Student: The target is a DUF6011 domain-containing protein from Streptomyces, possibly just one domain of it: MSTVPFGRYTDAQFGVPRAMVDLVENGYYAVREAEHSDWVFLRVSRPDSGQHKDHIKIQSQHGERLKLVCLVLPPESSVGYSVINGQVKDLIITLVVNPKMAAVQYGREVGQCCRCGKPLTDNRSRHYGIGPECEKYWPDIIELVDEDEELAKLREDDEEEHEPYF

The starting binder is an antibody Fv: VH: EVKLEESGGGLVQAGGSMKLSCVASGFTSNSYPMNWVRQSPEKGLEWVAEIKSKAKNYATHYAESVKGRFSISRDDSRSTVYLQMNNLRAEDTGIYYCTREDLISNHLRYYWGQGTSVTVSS VL: DIVLTQSPASLAVSPGQRATISCRPSESDPVKAFLSMNWFQQKPGQPPKLLIYAAVLRASGVPARFTGSGSGTDFSLNIHPMEEDDIAMYFCQQKKGSPITFGGGTKLEIK

Computed backbone of the complex, before any changes:
Amino acid sequence: MSTVPFGRYTDAQFGVPRAMVDLVENGYYAVREAEHSDWVFLRVSRPDSGQHKDHIKIQSQHGERLKLVCLVLPPESSVGYSVINGQVKDLIITLVVNPKMAAVQYGREVGQCCRCGKPLTDNRSRHYGIGPECEKYWPDIIELVDEDEELAKLREDDEEEHEPYF
Amino acid sequence: EVKLEESGGGLVQAGGSMKLSCVASGFTSNSYPMNWVRQSPEKGLEWVAEIKSKAKNYATHYAESVKGRFSISRDDSRSTVYLQMNNLRAEDTGIYYCTREDLISNHLRYYWGQGTSVTVSS
Amino acid sequence: DIVLTQSPASLAVSPGQRATISCRPSESDPVKAFLSMNWFQQKPGQPPKLLIYAAVLRASGVPARFTGSGSGTDFSLNIHPMEEDDIAMYFCQQKKGSPITFGGGTKLEIK
């Protein structure tokens, strides 16, 4: 896994065009360095005001706390990225490869809506990882889960494990 | 142990027909597209055809050089992909690989078979 | 069709030194080209093996001495330090949409 030092980078220095990250919608995402590594949970947001107005904020989620790891600067800036936590580059690239699948993984792993972060309270929403109001904006989520034979099976296993323990 | 195994190659006269098979084993899902790619010393690697999964209605795509002559199909119950090759030409000579790509937790796995040799004689 | 122009066609590198292989697509779309660029290694008598995808991500089990870079019209594969086990053919591939196309290949040898 590649790391970058803390600091400010042009798109060329960072090695990722900002346009790729700009295609990632606001929401919550699960990514990991390798297939069997621990999940890293990311929040992507675009503040309307304050010191990070017109930036893309990428934060890591640790329980209920959010820690800023990277800022993506507006396109008029000659600086593309401000890296605050040094192991972000490969995670950002992994995110942009298929953001909607990363969102599905977040919703299913965390039990919170991958678009808005609210708790998922019914079996259907927990199966898809997205709440009923938010799925109207992200119809791809439904297709991704239904069309993946392995994810469809996990929905059935999740229902069977719904029985109480201790 | 995932594995792709091609078969059905050999020697064929120009204008003839041949059908290749690719058996996939050890995969947990058929939710991914399958492809044929060929290789020759003269032209290197050339993509030939793609077939999408059931979820994409088994949509097919072909390289321009084979369009109208080749037909890709799949039988998910047998975990097999086929390439029917008609009206074969000398330039179709090469090693034919079956390929599959799986995107697992946004990590790409890309599989190739060992290939089956096709020689088209004039 | 996107043509991938790979250079050089052949390259000899001493062990421990740097090998650099270039791939230039005939068209550029920064997002499509970056996300769709793959690199493969092919050793004699074997099928190709994925090294790099999405221009810069190493496939599982690929050593850190292999790095990919680039955007738009200029992509590269770097091998540093060069090892004897890296003697192979190397191909770039563009796979987003149809048709899928490959570079012409680069033969990498020990100097």

Where do they meet?

Tutor: On a hydrophobic, mostly helical patch of the target around Met20, Ile93 and Val97, a loop from Arg32 to Glu35, and an acidic stretch from Glu147 to Glu150. The light chain (LC) covers much of the patch, while the heavy chain (HC) reaches the loop and the acids. Numbering is sequential along each chain, and residues without HC or LC belong to the target. Every structure and binding effect here is computed, and however plausible, none is measured.

Student: In the first round, is binding worse with glutamine in place of HC Ser105, glutamate in place of HC Arg109 and leucine in place of LC Phe34?

Tutor: Yes, it is predicted to be far worse. The original residues hydrogen-bond to Arg32, form a salt bridge with Glu35 and pack against Pro17 and Met20, respectively. The variant has no reliable pose. Glutamate facing Glu35 could be repulsive, but the three effects can't be separated.

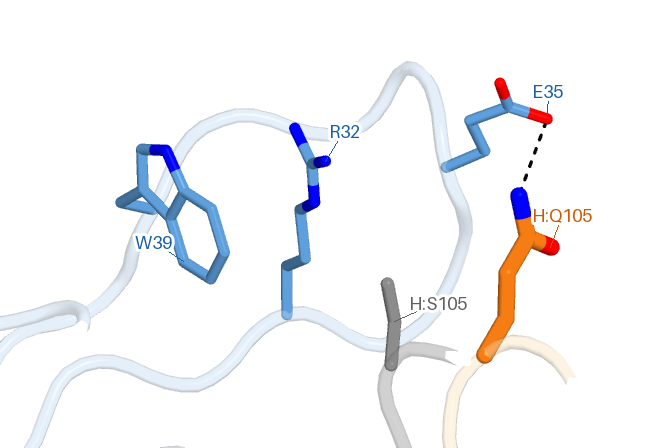
Glutamine in place of HC Ser105 near target Arg32, Glu35 and Trp39, with the old side chain gray, the new one orange and the target's residues blue. Only one of the repeated predictions is pictured each time, with dashes for its possible hydrogen bonds; only those that persist from model to model count as bonds in the text.

Student: What is your verdict on glutamate in place of HC Thr28, serine in place of HC Ala55 and serine in place of LC Arg58?

Tutor: A large predicted hindrance. HC Thr28 grazes Glu150, HC Ala55 rests against Glu147, and LC Arg58 brushes the target's N-terminus. The variant's placement is uncertain, though adding negative charge beside an acidic stretch is a plausible liability.

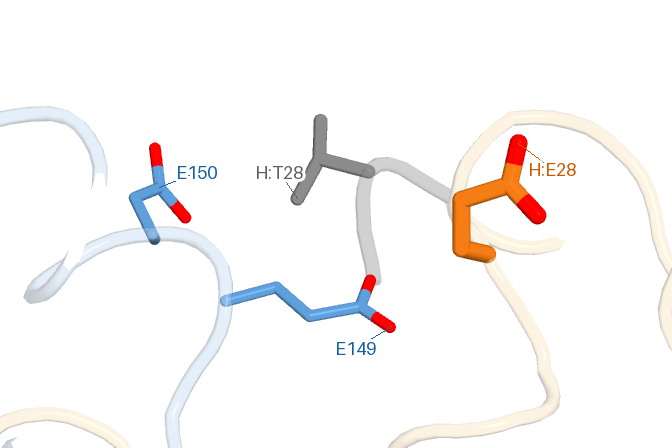
Glutamate in place of HC Thr28 near target Glu149 and Glu150, with the variant laid onto the earlier pose.

Student: Is binding gained or reduced with glutamate in place of HC His107?

Tutor: Sharply reduced, in the prediction. The histidine lies against the target loop and hydrogen-bonds to the backbone of Arg32 and Glu33. Glutamate yields no dependable pose, and its carboxylate cannot donate hydrogen bonds as the ring can.

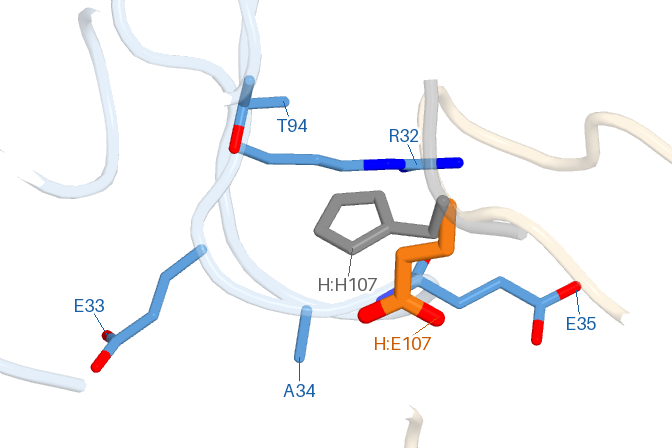
Glutamate in place of HC His107, laid onto the earlier pose beside target Arg32 to Glu35.

Student: Do we get a worse binder with alanine in place of HC Leu103, leucine in place of HC Ser105 and methionine in place of LC Tyr53?

Tutor: Yes, a much worse one is predicted, with no settled pose. Alanine may be too short to cover Val97 as HC Leu103 does, and leucine lacks the serine's hydroxyl for Arg32. LC Tyr53, in the framework, has no lasting target contact.

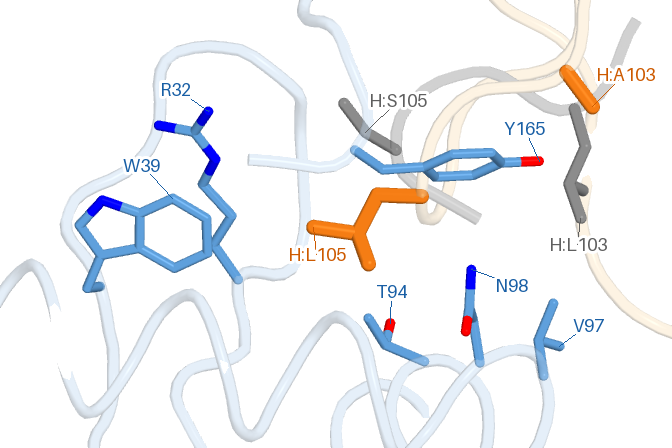
Leucine in place of HC Ser105 and alanine in place of HC Leu103, near target Arg32, Trp39 and Val97.

Student: Help, hindrance or neither: alanine in place of HC Ser31 and histidine in place of HC Tyr32?

Tutor: A major hindrance, as modelled. Alanine removes the hydroxyl that bonds to the backbone of Glu149. The tyrosine has no stable target contact but might support its own loop. Without a trustworthy new pose, either could be responsible.

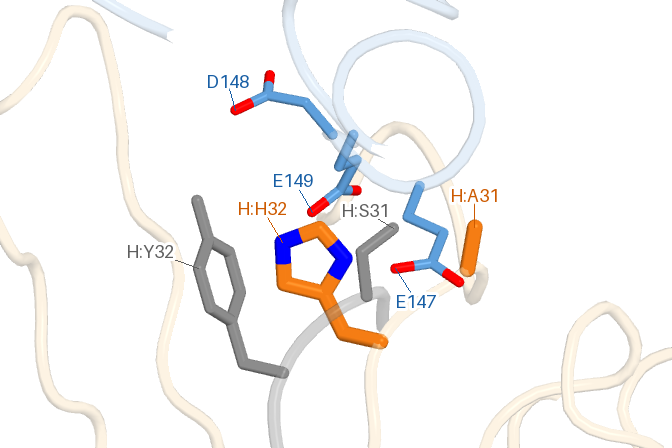
Alanine in place of HC Ser31 and histidine in place of HC Tyr32, near target Glu147 to Glu149.

Student: Which way does binding go with lysine in place of HC Ser31, arginine in place of HC His107 and asparagine in place of LC Leu57?

Tutor: Predicted binding falls steeply, and the pose is unresolved. The contacts at stake are with Glu149, the Arg32 loop and Ile93, respectively. Positive charge might seem to suit the nearby glutamates, but arginine lacks histidine's compact shape, and polar asparagine is an unlikely partner for Ile93.

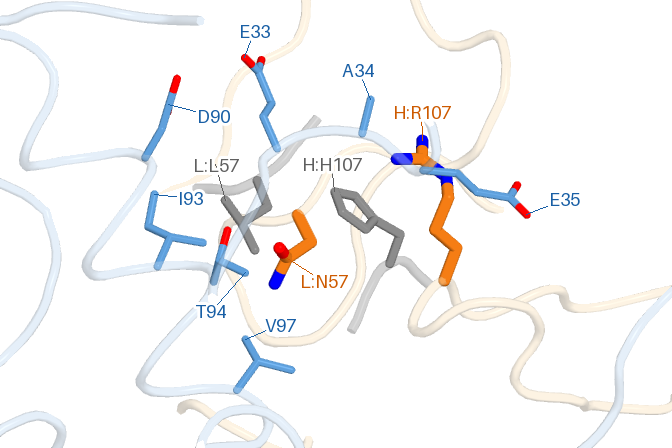
Arginine in place of HC His107 and asparagine in place of LC Leu57, near target Glu33, Glu35 and Ile93.

Student: Is it a poorer binder with leucine in place of LC Phe34 and arginine in place of LC Tyr53?

Tutor: Yes, far poorer by prediction, with no convincing pose. Leucine may not cover Pro17 and Met20 as the flat ring does, though the framework substitution could also matter. The starting design remains the best design so far.

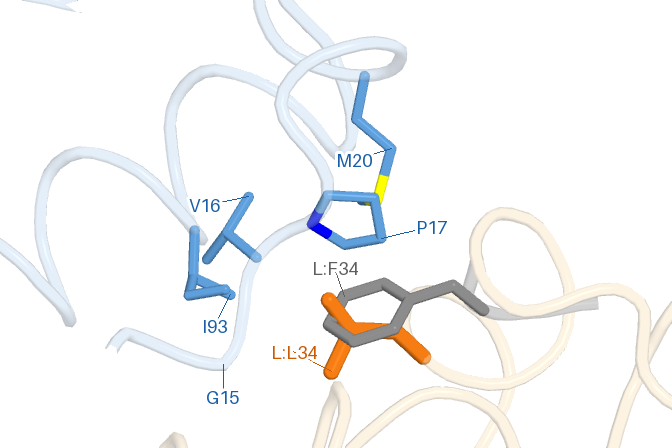
Leucine in place of LC Phe34 near target Pro17 and Met20.

Student: How do you judge arginine in place of HC Ser29 and aspartate in place of HC Ser105?

Tutor: A predicted help. HC Ser29 only skims Glu149, whereas arginine forms salt bridges with Asp148 and Glu150. The aspartate turns a hydrogen bond with Arg32 into a salt bridge and still sits against Trp39. Matching charges at both places seems to outweigh losing HC Ser31's bond to Glu149. Both substitutions carry forward.

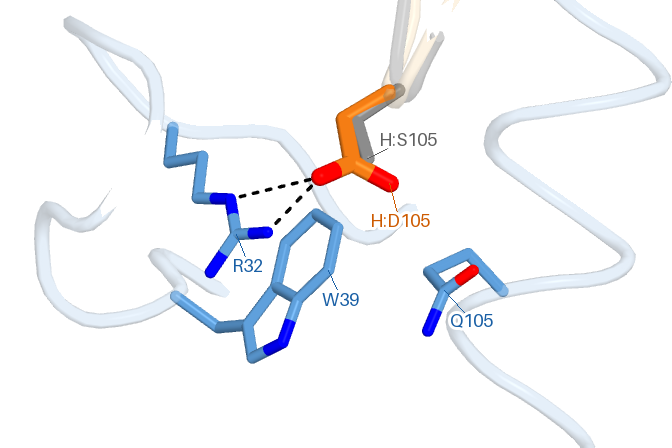
Aspartate in place of HC Ser105 near target Arg32 and Trp39.

Student: From there, is binding gained or lost with threonine in place of HC Ile104, phenylalanine in place of HC Asp105 and aspartate in place of LC Leu57?

Tutor: Much is lost, by prediction, and no clear pose emerges. Phenylalanine cannot keep the salt bridge to Arg32, and aspartate puts a charge where leucine meets Ile93. HC Ile104 has no consistent target contact, so its part is unclear.

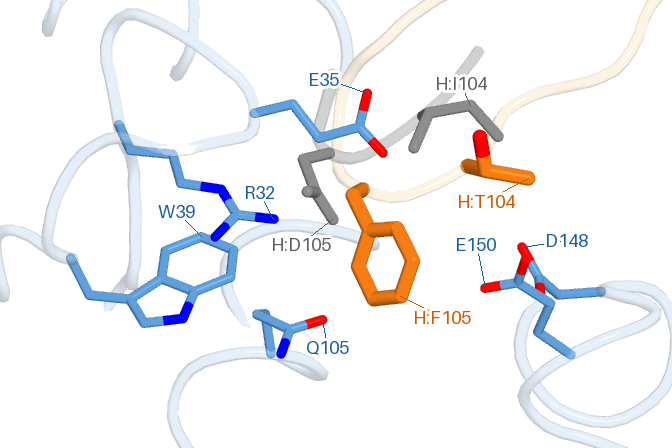
Phenylalanine in place of HC Asp105 and threonine in place of HC Ile104, near target Arg32, Glu35 and Trp39.

Student: Does binding fall below the best design so far with tyrosine in place of HC Arg29 and phenylalanine in place of LC Leu35?

Tutor: Yes, it is computed to fall far below. Tyrosine gives up the charge that pairs with Asp148 and Glu150, and phenylalanine may crowd the spot where leucine meets Met20 and Val96. The new pose is too uncertain to check that.

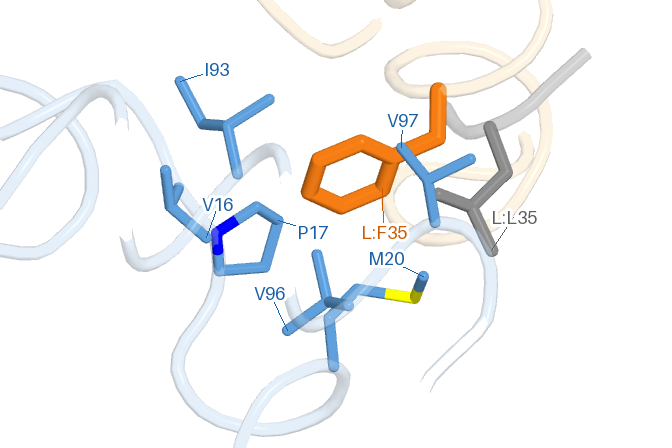
Phenylalanine in place of LC Leu35 near target Met20, Val96 and Val97.

Student: And your verdict on methionine in place of LC Leu57?

Tutor: A help, according to the prediction, so it stays. Both side chains lie against Ile93, and flexible methionine perhaps fits more comfortably. Elsewhere, HC Asp105 gains packing against Arg32 while HC Arg29 loses its salt bridge to Glu150, so the contacts don't clearly explain the gain.

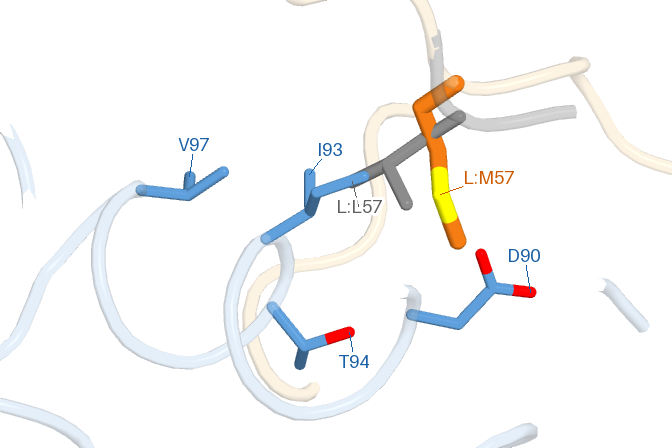
Methionine in place of LC Leu57 near target Ile93, Thr94 and Val97.

Student: Is binding raised or reduced with proline in place of HC Asn106 and phenylalanine in place of HC His107?

Tutor: Greatly reduced, as modelled. The asparagine hydrogen-bonds to the backbone of Thr94 and Asn98, which proline merely brushes. Phenylalanine lies along the Arg32 loop without histidine's hydrogen bonds. The binder shifts, losing contacts with Val96, Val97 and Glu147, which suggests that these polar residues help position it.

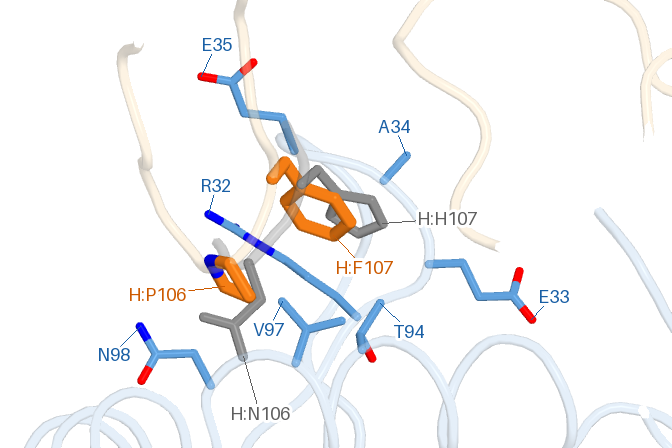
Phenylalanine in place of HC His107 and proline in place of HC Asn106, near target Arg32, Glu33, Thr94 and Asn98.

Student: Is the binder worse with serine back in place of HC Asp105?

Tutor: Yes, predicted binding is far worse. The salt bridge to Arg32 becomes a hydrogen bond, and packing against Arg32 and Trp39 goes. The pose moves, and HC Arg29 loses Asp148. This lone substitution shows that the aspartate matters in this design, probably through its charge.

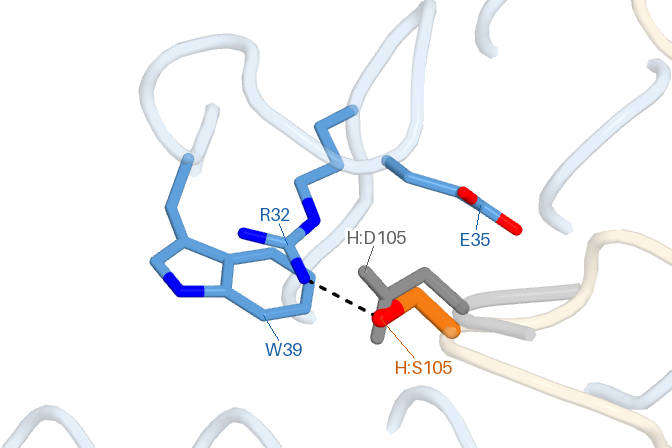
Serine in place of HC Asp105 near target Arg32, Glu35 and Trp39.

Student: Does tyrosine in place of HC His107 help or hinder?

Tutor: It is expected to hinder badly. Tyrosine trades the backbone bonds to Arg32 and Glu33 for one to Glu35. The binder shifts and, despite some new contacts, loses packing at Val97 and Glu147 and brings HC Asp105 near the like-charged Glu35. Histidine's size and hydrogen-bond geometry seem to matter together.

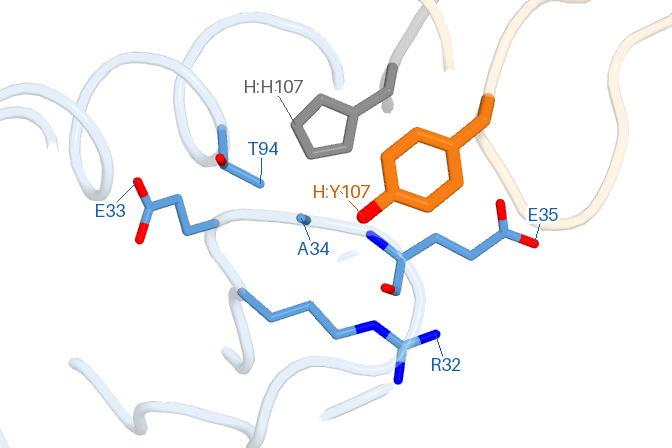
Tyrosine in place of HC His107 near target Arg32 to Glu35 and Thr94.

Student: Is binding gained or reduced with lysine in place of HC Thr28, lysine in place of HC Asn30 and arginine in place of HC Tyr32?

Tutor: Gained, in the prediction, and all three carry forward. None of the old residues holds a steady contact in the best design so far. Now HC Lys28 packs against Glu150, and HC Lys30 makes a backbone hydrogen bond to Glu149, while HC Arg32 stays out of regular contact. General attraction to the acidic stretch may explain it, but no single substitution can take the credit.

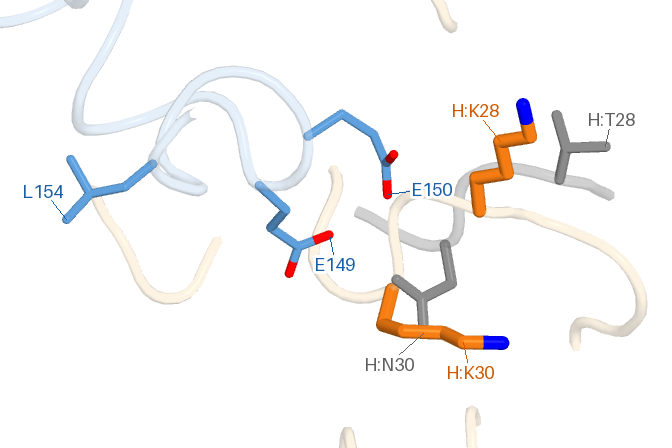
Lysines in place of HC Asn30 and HC Thr28, near target Glu149 and Glu150.

Student: Does that design bind worse with proline in place of HC Asn106?

Tutor: Yes, far worse by prediction. Proline cannot donate hydrogen bonds, and it leaves Thr94 and Asn98 to lie against Arg32, Ala34 and Glu35. HC Leu103 loses Val97, and HC His107 loses its bond to Arg32, so the asparagine appears to organize its neighbors too.

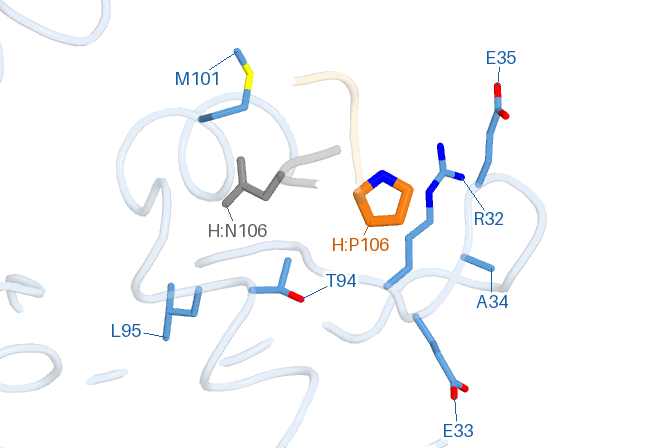
Proline in place of HC Asn106 near target Arg32, Ala34, Glu35 and Thr94.

Student: Which design is best overall?

Tutor: The one with HC Lys28, HC Arg29, HC Lys30, HC Arg32, HC Asp105 and LC Met57, predicted to bind far better than the start, with a confidently modelled interface: VH: EVKLEESGGGLVQAGGSMKLSCVASGFKRKSRPMNWVRQSPEKGLEWVAEIKSKAKNYATHYAESVKGRFSISRDDSRSTVYLQMNNLRAEDTGIYYCTREDLIDNHLRYYWGQGTSVTVSS VL: DIVLTQSPASLAVSPGQRATISCRPSESDPVKAFLSMNWFQQKPGQPPKLLIYAAVMRASGVPARFTGSGSGTDFSLNIHPMEEDDIAMYFCQQKKGSPITFGGGTKLEIK

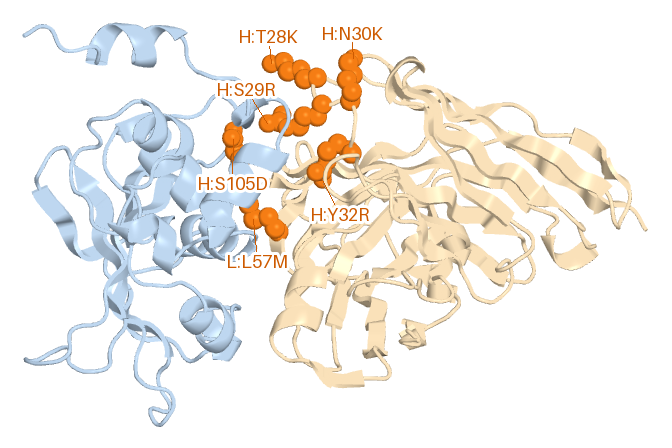
The final complex, with the target pale blue, the binder pale orange and side chains that differ from the start as orange spheres.

Student: So what does this target want from a binder?

Tutor: The predictions favor charges matched locally: basic side chains at HC 28 to 30 facing Asp148 to Glu150, the original HC Lys56 pairing with Glu143 and Glu147, and aspartate at HC 105 for Arg32. They favor keeping HC Asn106 and HC His107 for their hydrogen bonds to the target backbone.

The hydrophobic patch is best served in these models by HC Leu103 on Val97, LC Val31, LC Phe34 and LC Leu35 around Met20, and LC Val56 and LC Met57 on Ile93. The predictions argue against proline at HC 106, replacing HC His107, or removing the charge at HC 105. Polar residues at LC 57 and an acid at HC 28 also look unfavorable, though those appear only alongside other substitutions.